Biochemist: What surface of the target does the binder cover?

Structural biologist: A patch of short helices and loops on a glucosamine-6-phosphate deaminase from Pseudomonadota. All structures here, and all judgments of whether binding rises, falls or holds, are computed rather than measured.

Biochemist: The target sequence is MYKIFDTTDEVSHYAAARLLGTIKAIPTAVLGLATGSTMVPVYAQLLRGLQQAAVDVSTVTTFNLDEYVGLSAGHAQSYHYYMYQHLFNELNIPAQNIHLPDGMASNLDEACQSYTDTIKIRGGLDFQLLGIGTNGHIGFNEPQTSFASRTHVVELTAQTRLDNSRFFADKHEMPTRAITLGILDILEAKEIVLVATGRNKADIMAELYHSEIDEALPASALKQHANLTIVLDREAASALPREAVEKKIASAPADFL

The starting binder, a 63-residue helical minibinder, is MTEEKEEIREEIRRVFERIPKELEKVYQRVKKDLGGDEKILKKIEAIQPALFEAQRSLLLAVR

Here is the predicted structure of the unmutated complex.
């Protein structure tokens, strides 16, 4: 299902409202979380909604999609740092319920297996928040990743490293590998919300709209999911067929309460 | 949130930004001067989750 809003702020508010609704309906919710610049305003809106409604998060569990291999969790560009900076520092989620992949693990294959196993032990993902890369990756599942994949180590493509290197002062610091949740792990979530905003996402969103389900386009795997919502601003939707856009325009949601 | 509380929270953030930078120097020193002793490197790595939780605990207390 597509939801197209006029502005990035409306997209962020809608995505936050879906997360908040899940937490309110399922106090023990297991949430799949993403990083990236797209998610900063989503987390700001989520924090506003949680505070407004005085929602108790003490039984919520979180699993992030990915983390760089070989980058300290304390590094300002790590996804550990990102998540505490933008979300966890304002939430009373117990530390044992917060999960990110361990990119510093001595045995990365064991860490990957343990990550998927821990998700299963926690009852599986109730909600998966996703962004999308300009090459169609979800998490760090690059083109040609098997749709049967579980949590694994991935070599980052040159395009993904180029896209992300702007955040590193020295581009030689840019990691070449990451741990990512696999496409099958993502597909097992009960609800998936994919968020794309801005003009730089317009071409990949048009490619996804027209594509068949094909491992050359990792996000195309989501088309088989029974509970997918794709949330776009006008800029991200600007390369879609005009008639399709007009049928998918949504109104800004009311406040969270 | 008062202006004083926000100023204190910002000081807490600055403290916890400095500690990982200093720990990174120690980590690189172990790699260079102690042959990358895995036991020591793992001890240093294990500090980071505790630092995140300490910062979070202080920020939640000052809100």
């Amino acid at each position: 299902m597509y939801k197209i809003f006029d502005t990035t702020d409306e997209v962020s508010h809608y995505a936050a409202a879906r997360l908040l609704g899940t937490i309110k309906a399922i106090p023990t919710a297991v949430l799949g979380l993403a990083t990236g610049s797209t998610m900063v305003p989503v987390y700001a809106q989520l924090l506003r909604g949680l505070q407004q409604a005085a929602v108790d998060v003490s039984t919520v569990t979180t699993f992030n999609l990915d983390e760089y291999v070989g980058l300290s969790a304390g590094h300002a560009q790590s996804y550990h740092y990102y998540m505490y900076q933008h979300l966890f520092n304002e939430l009373n989620i117990p530390a044992q319920n917060i999960h990110l992949p361990d990119g510093m693990a001595s045995n990365l294959d064991e860490a990957c297996q343990s990550y998927t196993d821990t998700i299963k032990i926690r009852g599986g993902l109730d909600f998966q928040l996703l962004g999308i890369g300009t090459n169609g990756h979800i998490g760090f599942n690059e083109p040609q990743t098997s749709f049967a994949s579980r949590t694994h180590v991935v070599e980052l493509t040159a395009q993904t490293r180029l896209d992300n290197s702007r955040f590193f002062a020295d581009k030689h610091e840019m990691p070449t590998r990451a741990i990512t949740l696999g496409i099958l792990d993502i597909l097992e979530a009960k609800e998936i919300v994919l968020v794309a905003t801005g003009r730089n996402k317009a071409d990949i969103m048009a490619e996804l709209y027209h594509s068949e389900i094909d491992e050359a386009l990792p996000a195309s795997a989501l088309k088989q999911h029974a509970n997918l919502t794709i949330v776009l601003d006008r800029e991200a939707a600007s390369a879609l067929p005009r008639e399709a856009v007009e049928k998918k325009i949504a109104s800004a949601p009311a406040d969270f309460l | 949130m008062t202006e004083e509380k926000e100023e204190i929270r910002e000081e807490i953030r600055r403290v916890f930004e400095r500690i990982p930078k200093e720990l990174e120097k120690v980590y690189q020193r172990v790699k260079k001067d102690l042959g990358g002793d895995e036991k020591i490197l793992k001890k240093i790595e294990a500090i980071q989750p505790a630092l995140f939780e300490a910062q979070r605990s202080l920020l939640l207390a000052v809100r």

Each variant carries replacements in the template, the best binder so far. Does E to L at position 53, with R to W at 56 and L to Y at 60, reduce predicted affinity?

Structural biologist: Yes, predicted affinity drops sharply. In the template's second helix, E53 hydrogen-bonds to target Y84, R56 bonds to the backbone of target L91 and I93, and L60 rests against target E90 and L91. The variant has no reliable pose, perhaps because those bonds are lost.

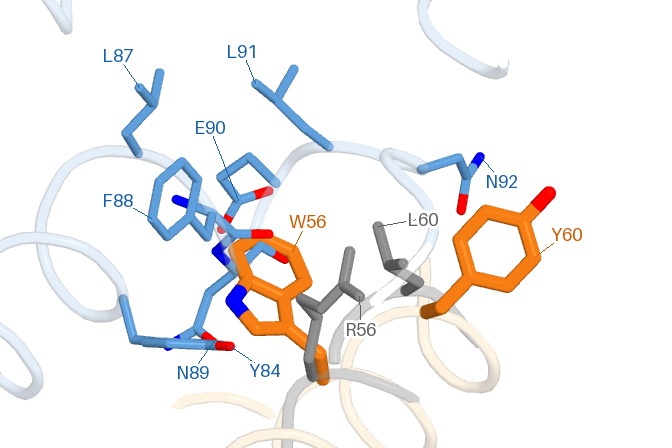
R to W at 56 and L to Y at 60, overlaid on the template's pose near target F88 to N92, with old side chains gray, new ones orange and the target blue. Dashes in these pictures mark polar contacts in a single prediction; only those that persist from model to model count as bonds in the text.

Biochemist: Describe the effect of E to T at position 17 with R to I at 56.

Structural biologist: Predicted affinity falls steeply, with no dependable placement. Binder E17 only grazes target Y81, so I suspect position 56, where isoleucine cannot donate arginine's hydrogen bonds.

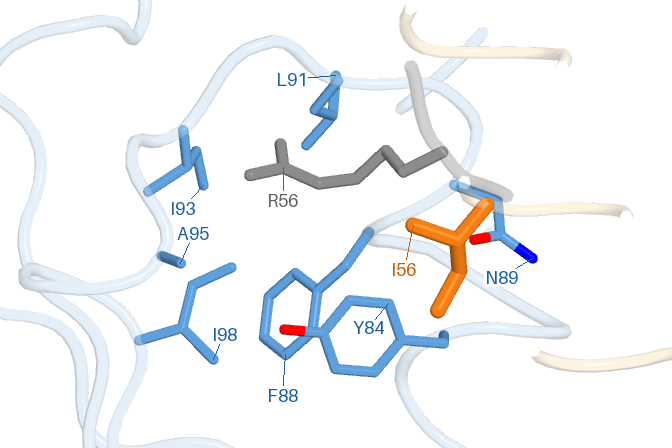
R to I at 56, near target F88, L91 and I93.

Biochemist: Rate Q to T at position 48 with E to V at 53.

Structural biologist: Strongly negative, most likely. Binder Q48 lies against target A73 and G74. The variant's position is uncertain, but both new residues are shorter and beta-branched, which may cost reach and helix stability.

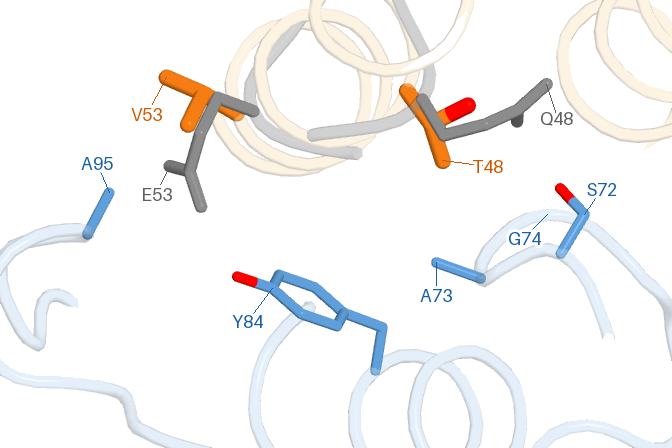
Q to T at 48 and E to V at 53, near target A73, G74 and Y84.

Biochemist: Should I worry about E to R at position 45 with F to H at 52?

Structural biologist: Yes, binding is predicted to worsen. Position 45 still touches target M104. Histidine keeps phenylalanine's contacts with target A73, H80, Y81 and Y84, adding a backbone bond to A73. However, binder K42 loses its hydrogen bonds to target M104 and S106, possibly repelled by the nearby arginine.

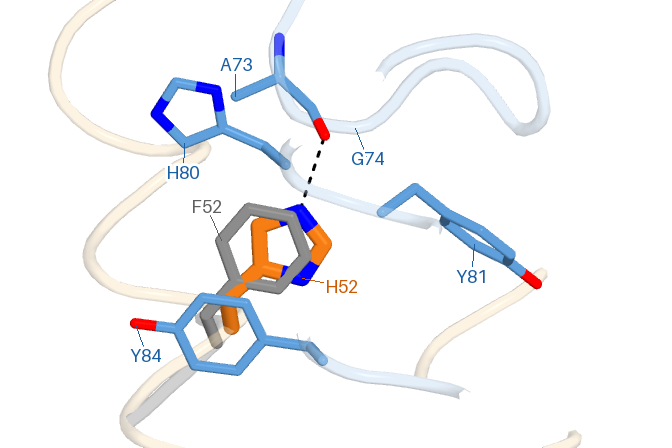
F to H at 52, near target A73, H80, Y81 and Y84.

Biochemist: Is weaker binding expected from R to K at position 56 with L to N at 60?

Structural biologist: Yes, much weaker binding is predicted, and no clear pose emerges. Lysine keeps the charge with fewer hydrogen-bond donors, while asparagine gives up leucine's nonpolar contact with target L91. Their effects cannot be separated here.

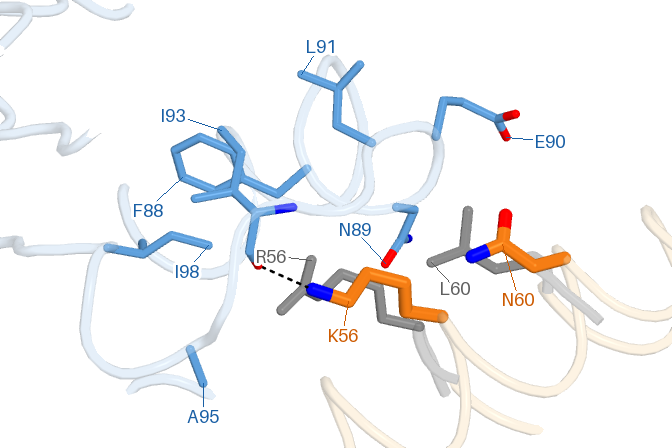
R to K at 56 and L to N at 60, near target E90, L91 and I93.

Biochemist: Explain what F to W at position 52, R to L at 56 and R to E at 63 do.

Structural biologist: They severely impair predicted binding, leaving the pose unresolved. Tryptophan may crowd the target's aromatic residues, leucine cannot replace arginine's bonds, and position 63 turns negative beside target E90.

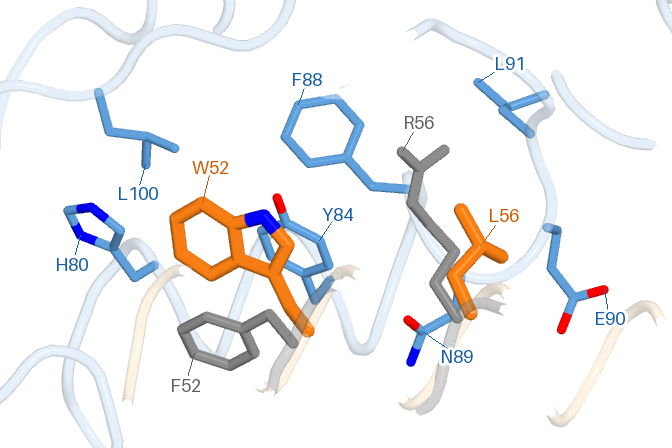
F to W at 52 and R to L at 56, overlaid on the template's pose near target H80, Y84 and F88.

Biochemist: Does F to A at position 52 with L to F at 59 reduce predicted affinity?

Structural biologist: No, predicted affinity seems steady, and the template stays. Alanine retains only the contact with target Y84, while binder F59 meets target N89 as leucine did. New contacts may compensate, including a hydrogen bond from binder E17 to target Y81.

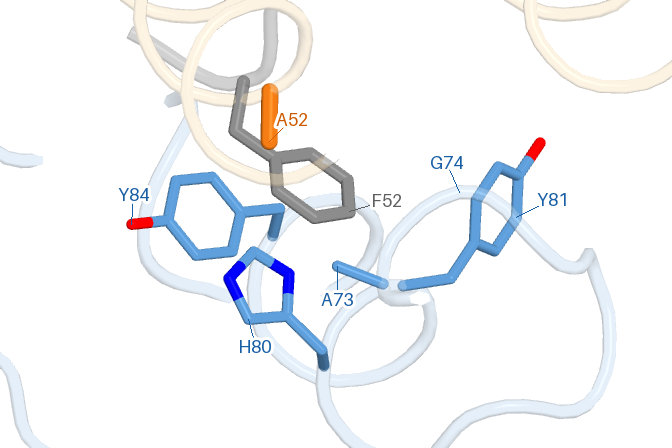
F to A at 52, near target H80, Y81 and Y84.

Biochemist: Describe the effect of Q to R at position 48, L to M at 59 and R to Q at 63.

Structural biologist: Predicted affinity falls a long way, with no trustworthy pose. Arginine may fit poorly against target A73 and G74, though the residues facing target N89 and E90 change too.

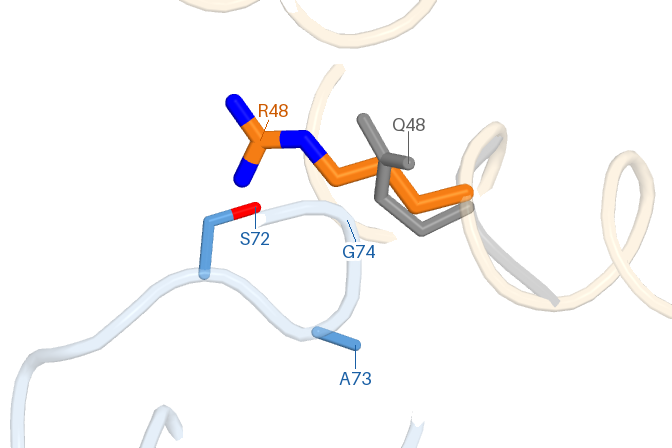
Q to R at 48, overlaid on the template's pose near target S72, A73 and G74.

Biochemist: Rate R to V at position 9 with E to R at 45.

Structural biologist: Very negative, most likely, and the binder cannot be placed reliably. Valine cannot keep the first helix's salt bridge to target E90, and arginine again sits near binder K42.

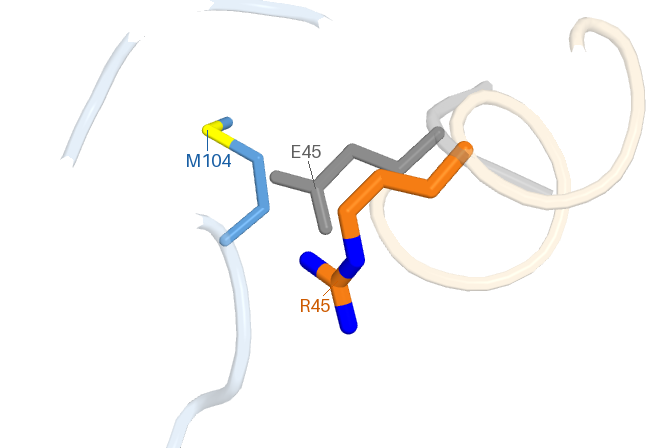
E to R at 45, near target M104.

Biochemist: Should I worry about F to M at position 52, E to M at 53 and L to Q at 60?

Structural biologist: Yes, binding is predicted to worsen greatly. There is no firm pose to inspect, but target Y84 stands to lose both an aromatic neighbor and a hydrogen-bonding glutamate.

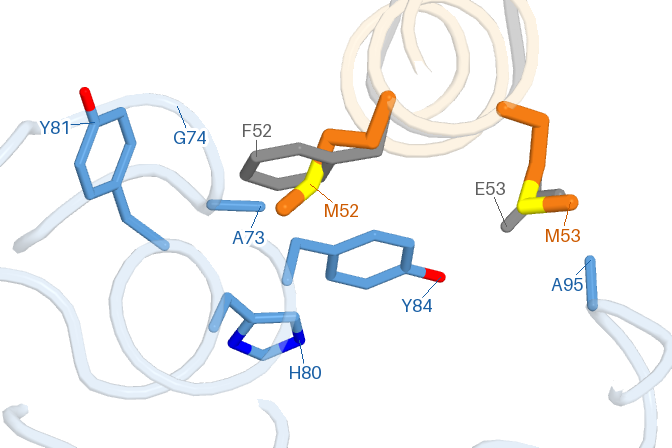
F to M at 52 and E to M at 53, near target H80, Y84 and A95.

Biochemist: Is weaker binding expected from Y to V at position 27 with E to I at 53?

Structural biologist: Yes, far weaker binding is predicted, with the placement in doubt. Binder Y27 only brushes target M104, so losing the bond to target Y84 seems the likelier cause.

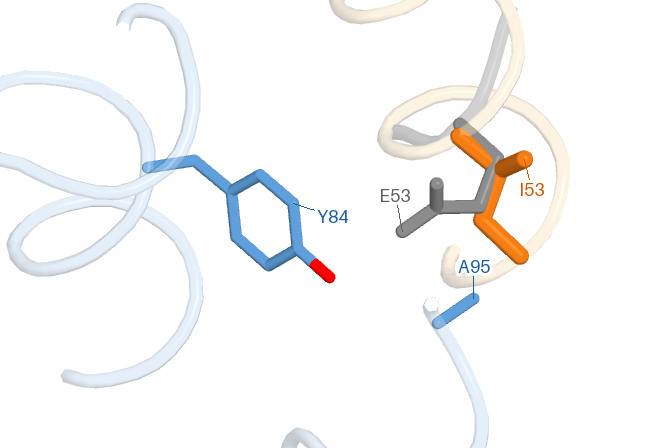
E to I at 53, near target Y84 and A95.

Biochemist: Explain what K to Q at position 42 and E to G at 45 do.

Structural biologist: They impair predicted binding. Glutamine loses lysine's bonds to target M104 and S106, only skimming the latter, and glycine gives up the M104 contact. That probably loosens this end of the interface.

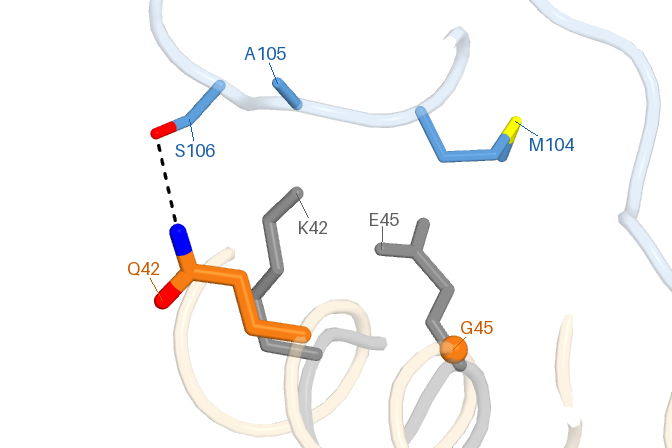
K to Q at 42 and E to G at 45, near target M104 and S106.

Biochemist: Does E to L at position 24, with Y to I at 27 and E to Y at 45, reduce predicted affinity?

Structural biologist: Yes, predicted affinity decreases greatly, and no convincing pose remains. Binder E24 and Y27 have only marginal contacts. Tyrosine may be too bulky beside target M104, but the contacts do not settle it.

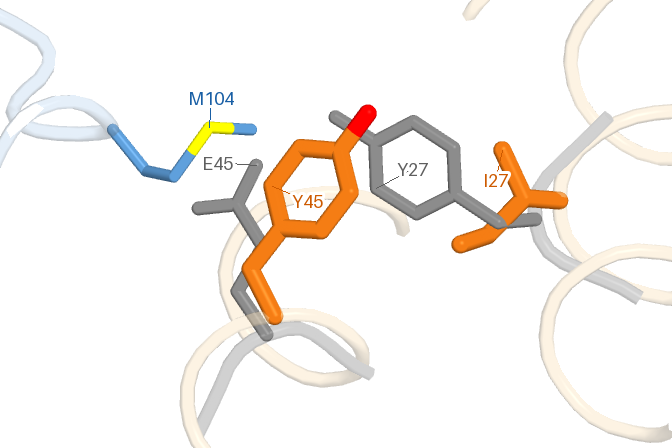
E to Y at 45 and Y to I at 27, near target M104.

Biochemist: Describe the effect of E to N at position 45 with P to K at 49.

Structural biologist: Predicted affinity rises greatly, and this becomes the template. Asparagine keeps the contact with target M104 and adds a hydrogen bond to the backbone of target A73. Lysine reaches target A73 and H80, where proline had no steady contact, and removing a proline may also regularize the helix.

Elsewhere, binder R13 gains a salt bridge to target E90, and binder E24 bonds to target S72 and H75, though binder K42 loses its bond to M104. Neither replacement can be credited alone.

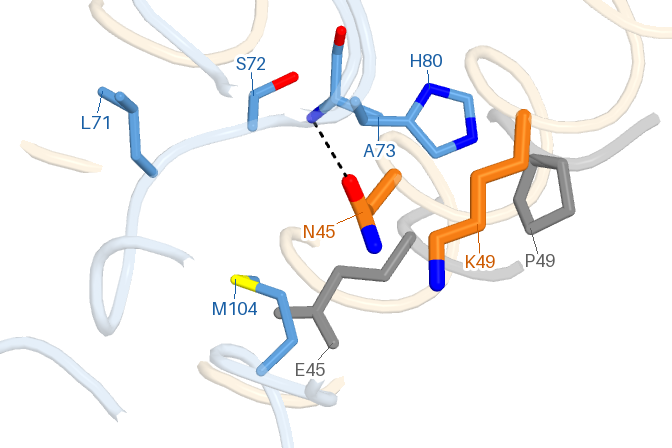
E to N at 45 and P to K at 49, near target A73, H80 and M104.

Biochemist: Rate K to M at position 31, L to M at 41 and Q to K at 48.

Structural biologist: Strongly negative, most likely, with no secure pose. Methionine cannot keep binder K31's bond to the backbone of target H172, and lysine may suit target A73 and G74 poorly. Binder L41 hardly meets the target.

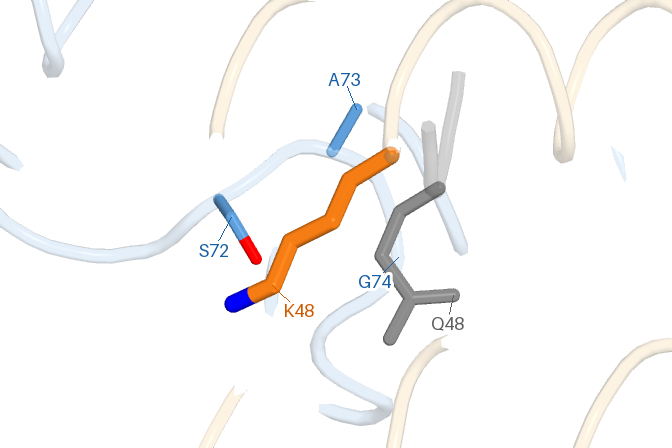
Q to K at 48, near target S72, A73 and G74.

Biochemist: Should I worry about P to F at position 20, E to M at 24 and R to K at 56?

Structural biologist: No, binding is predicted to improve, and all three enter the template. Phenylalanine settles against target G74 and Y81, where the template's proline has no steady contact. Methionine trades glutamate's hydrogen bonds for contact with target G74 and H75, and binder Q48 gains bonds to target S72 and A73.

Lysine keeps the bond to target I93 but loses the bond to L91 and the contact with Y84. It is tolerated in this setting, though the gain may well come from the other replacements.

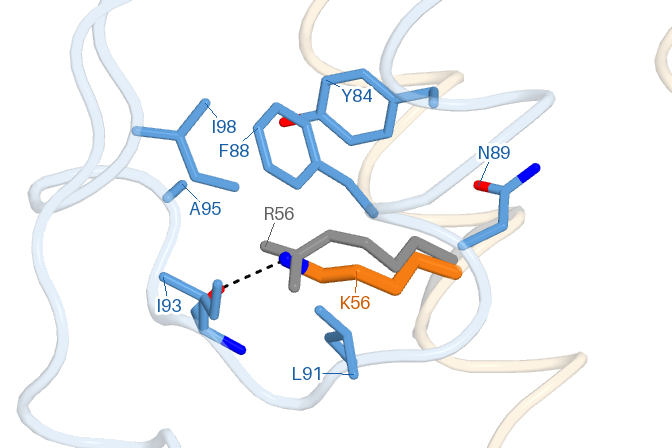
R to K at 56, near target F88, L91 and I93.

Biochemist: Is weaker binding expected from M to K at position 24 with N to E at 45?

Structural biologist: Yes, much weaker binding is predicted, and the pose becomes uncertain. Lysine brings charge to methionine's spot against target G74 and H75, and glutamate lacks the amide that probably donates the bond to target A73.

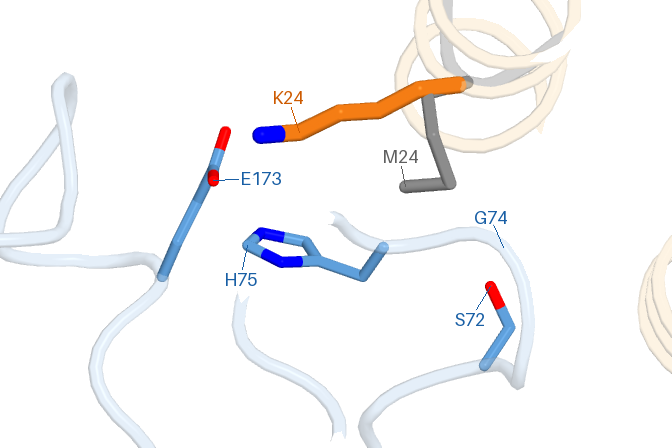
M to K at 24, overlaid on the template's pose near target G74 and H75.

Biochemist: Which design is best overall?

Structural biologist: The one carrying F20, M24, N45, K49 and K56. It has a confident modelled interface and is predicted to bind far better than the start: MTEEKEEIREEIRRVFERIFKELMKVYQRVKKDLGGDEKILKKINAIQKALFEAQKSLLLAVR

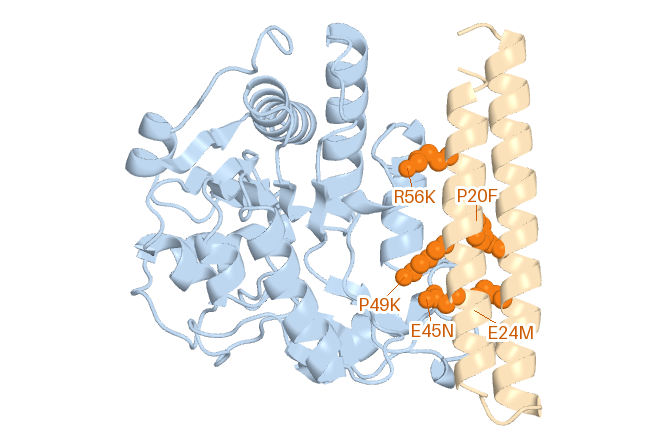
The final complex, with the target pale blue, the binder pale orange and side chains that differ from the start as orange spheres.

Biochemist: What does this target want from a binder?

Structural biologist: Replacements always come in groups, so each preference is an inference. The predictions favor close cover of the target's S72 to H75 loop, with neutral amides at binder positions 45 and 48, nonpolar side chains at 20 and 24, and lysine at 49 reaching target H80.

They also favor binder E53 bonding to target Y84, and arginine or lysine at 56 bonding to exposed target backbone. Binder R9 and R13 pair with target E90 while L60 rests against it, and binder E38 and K42 hold target S106. Binder F52 fits the target's aromatic patch, though alanine passes alongside F59.

The predictions argue against nonpolar residues at binder positions 53 and 56, positive charge at 48, large side chains or glycine at 45, and polar replacements at 60.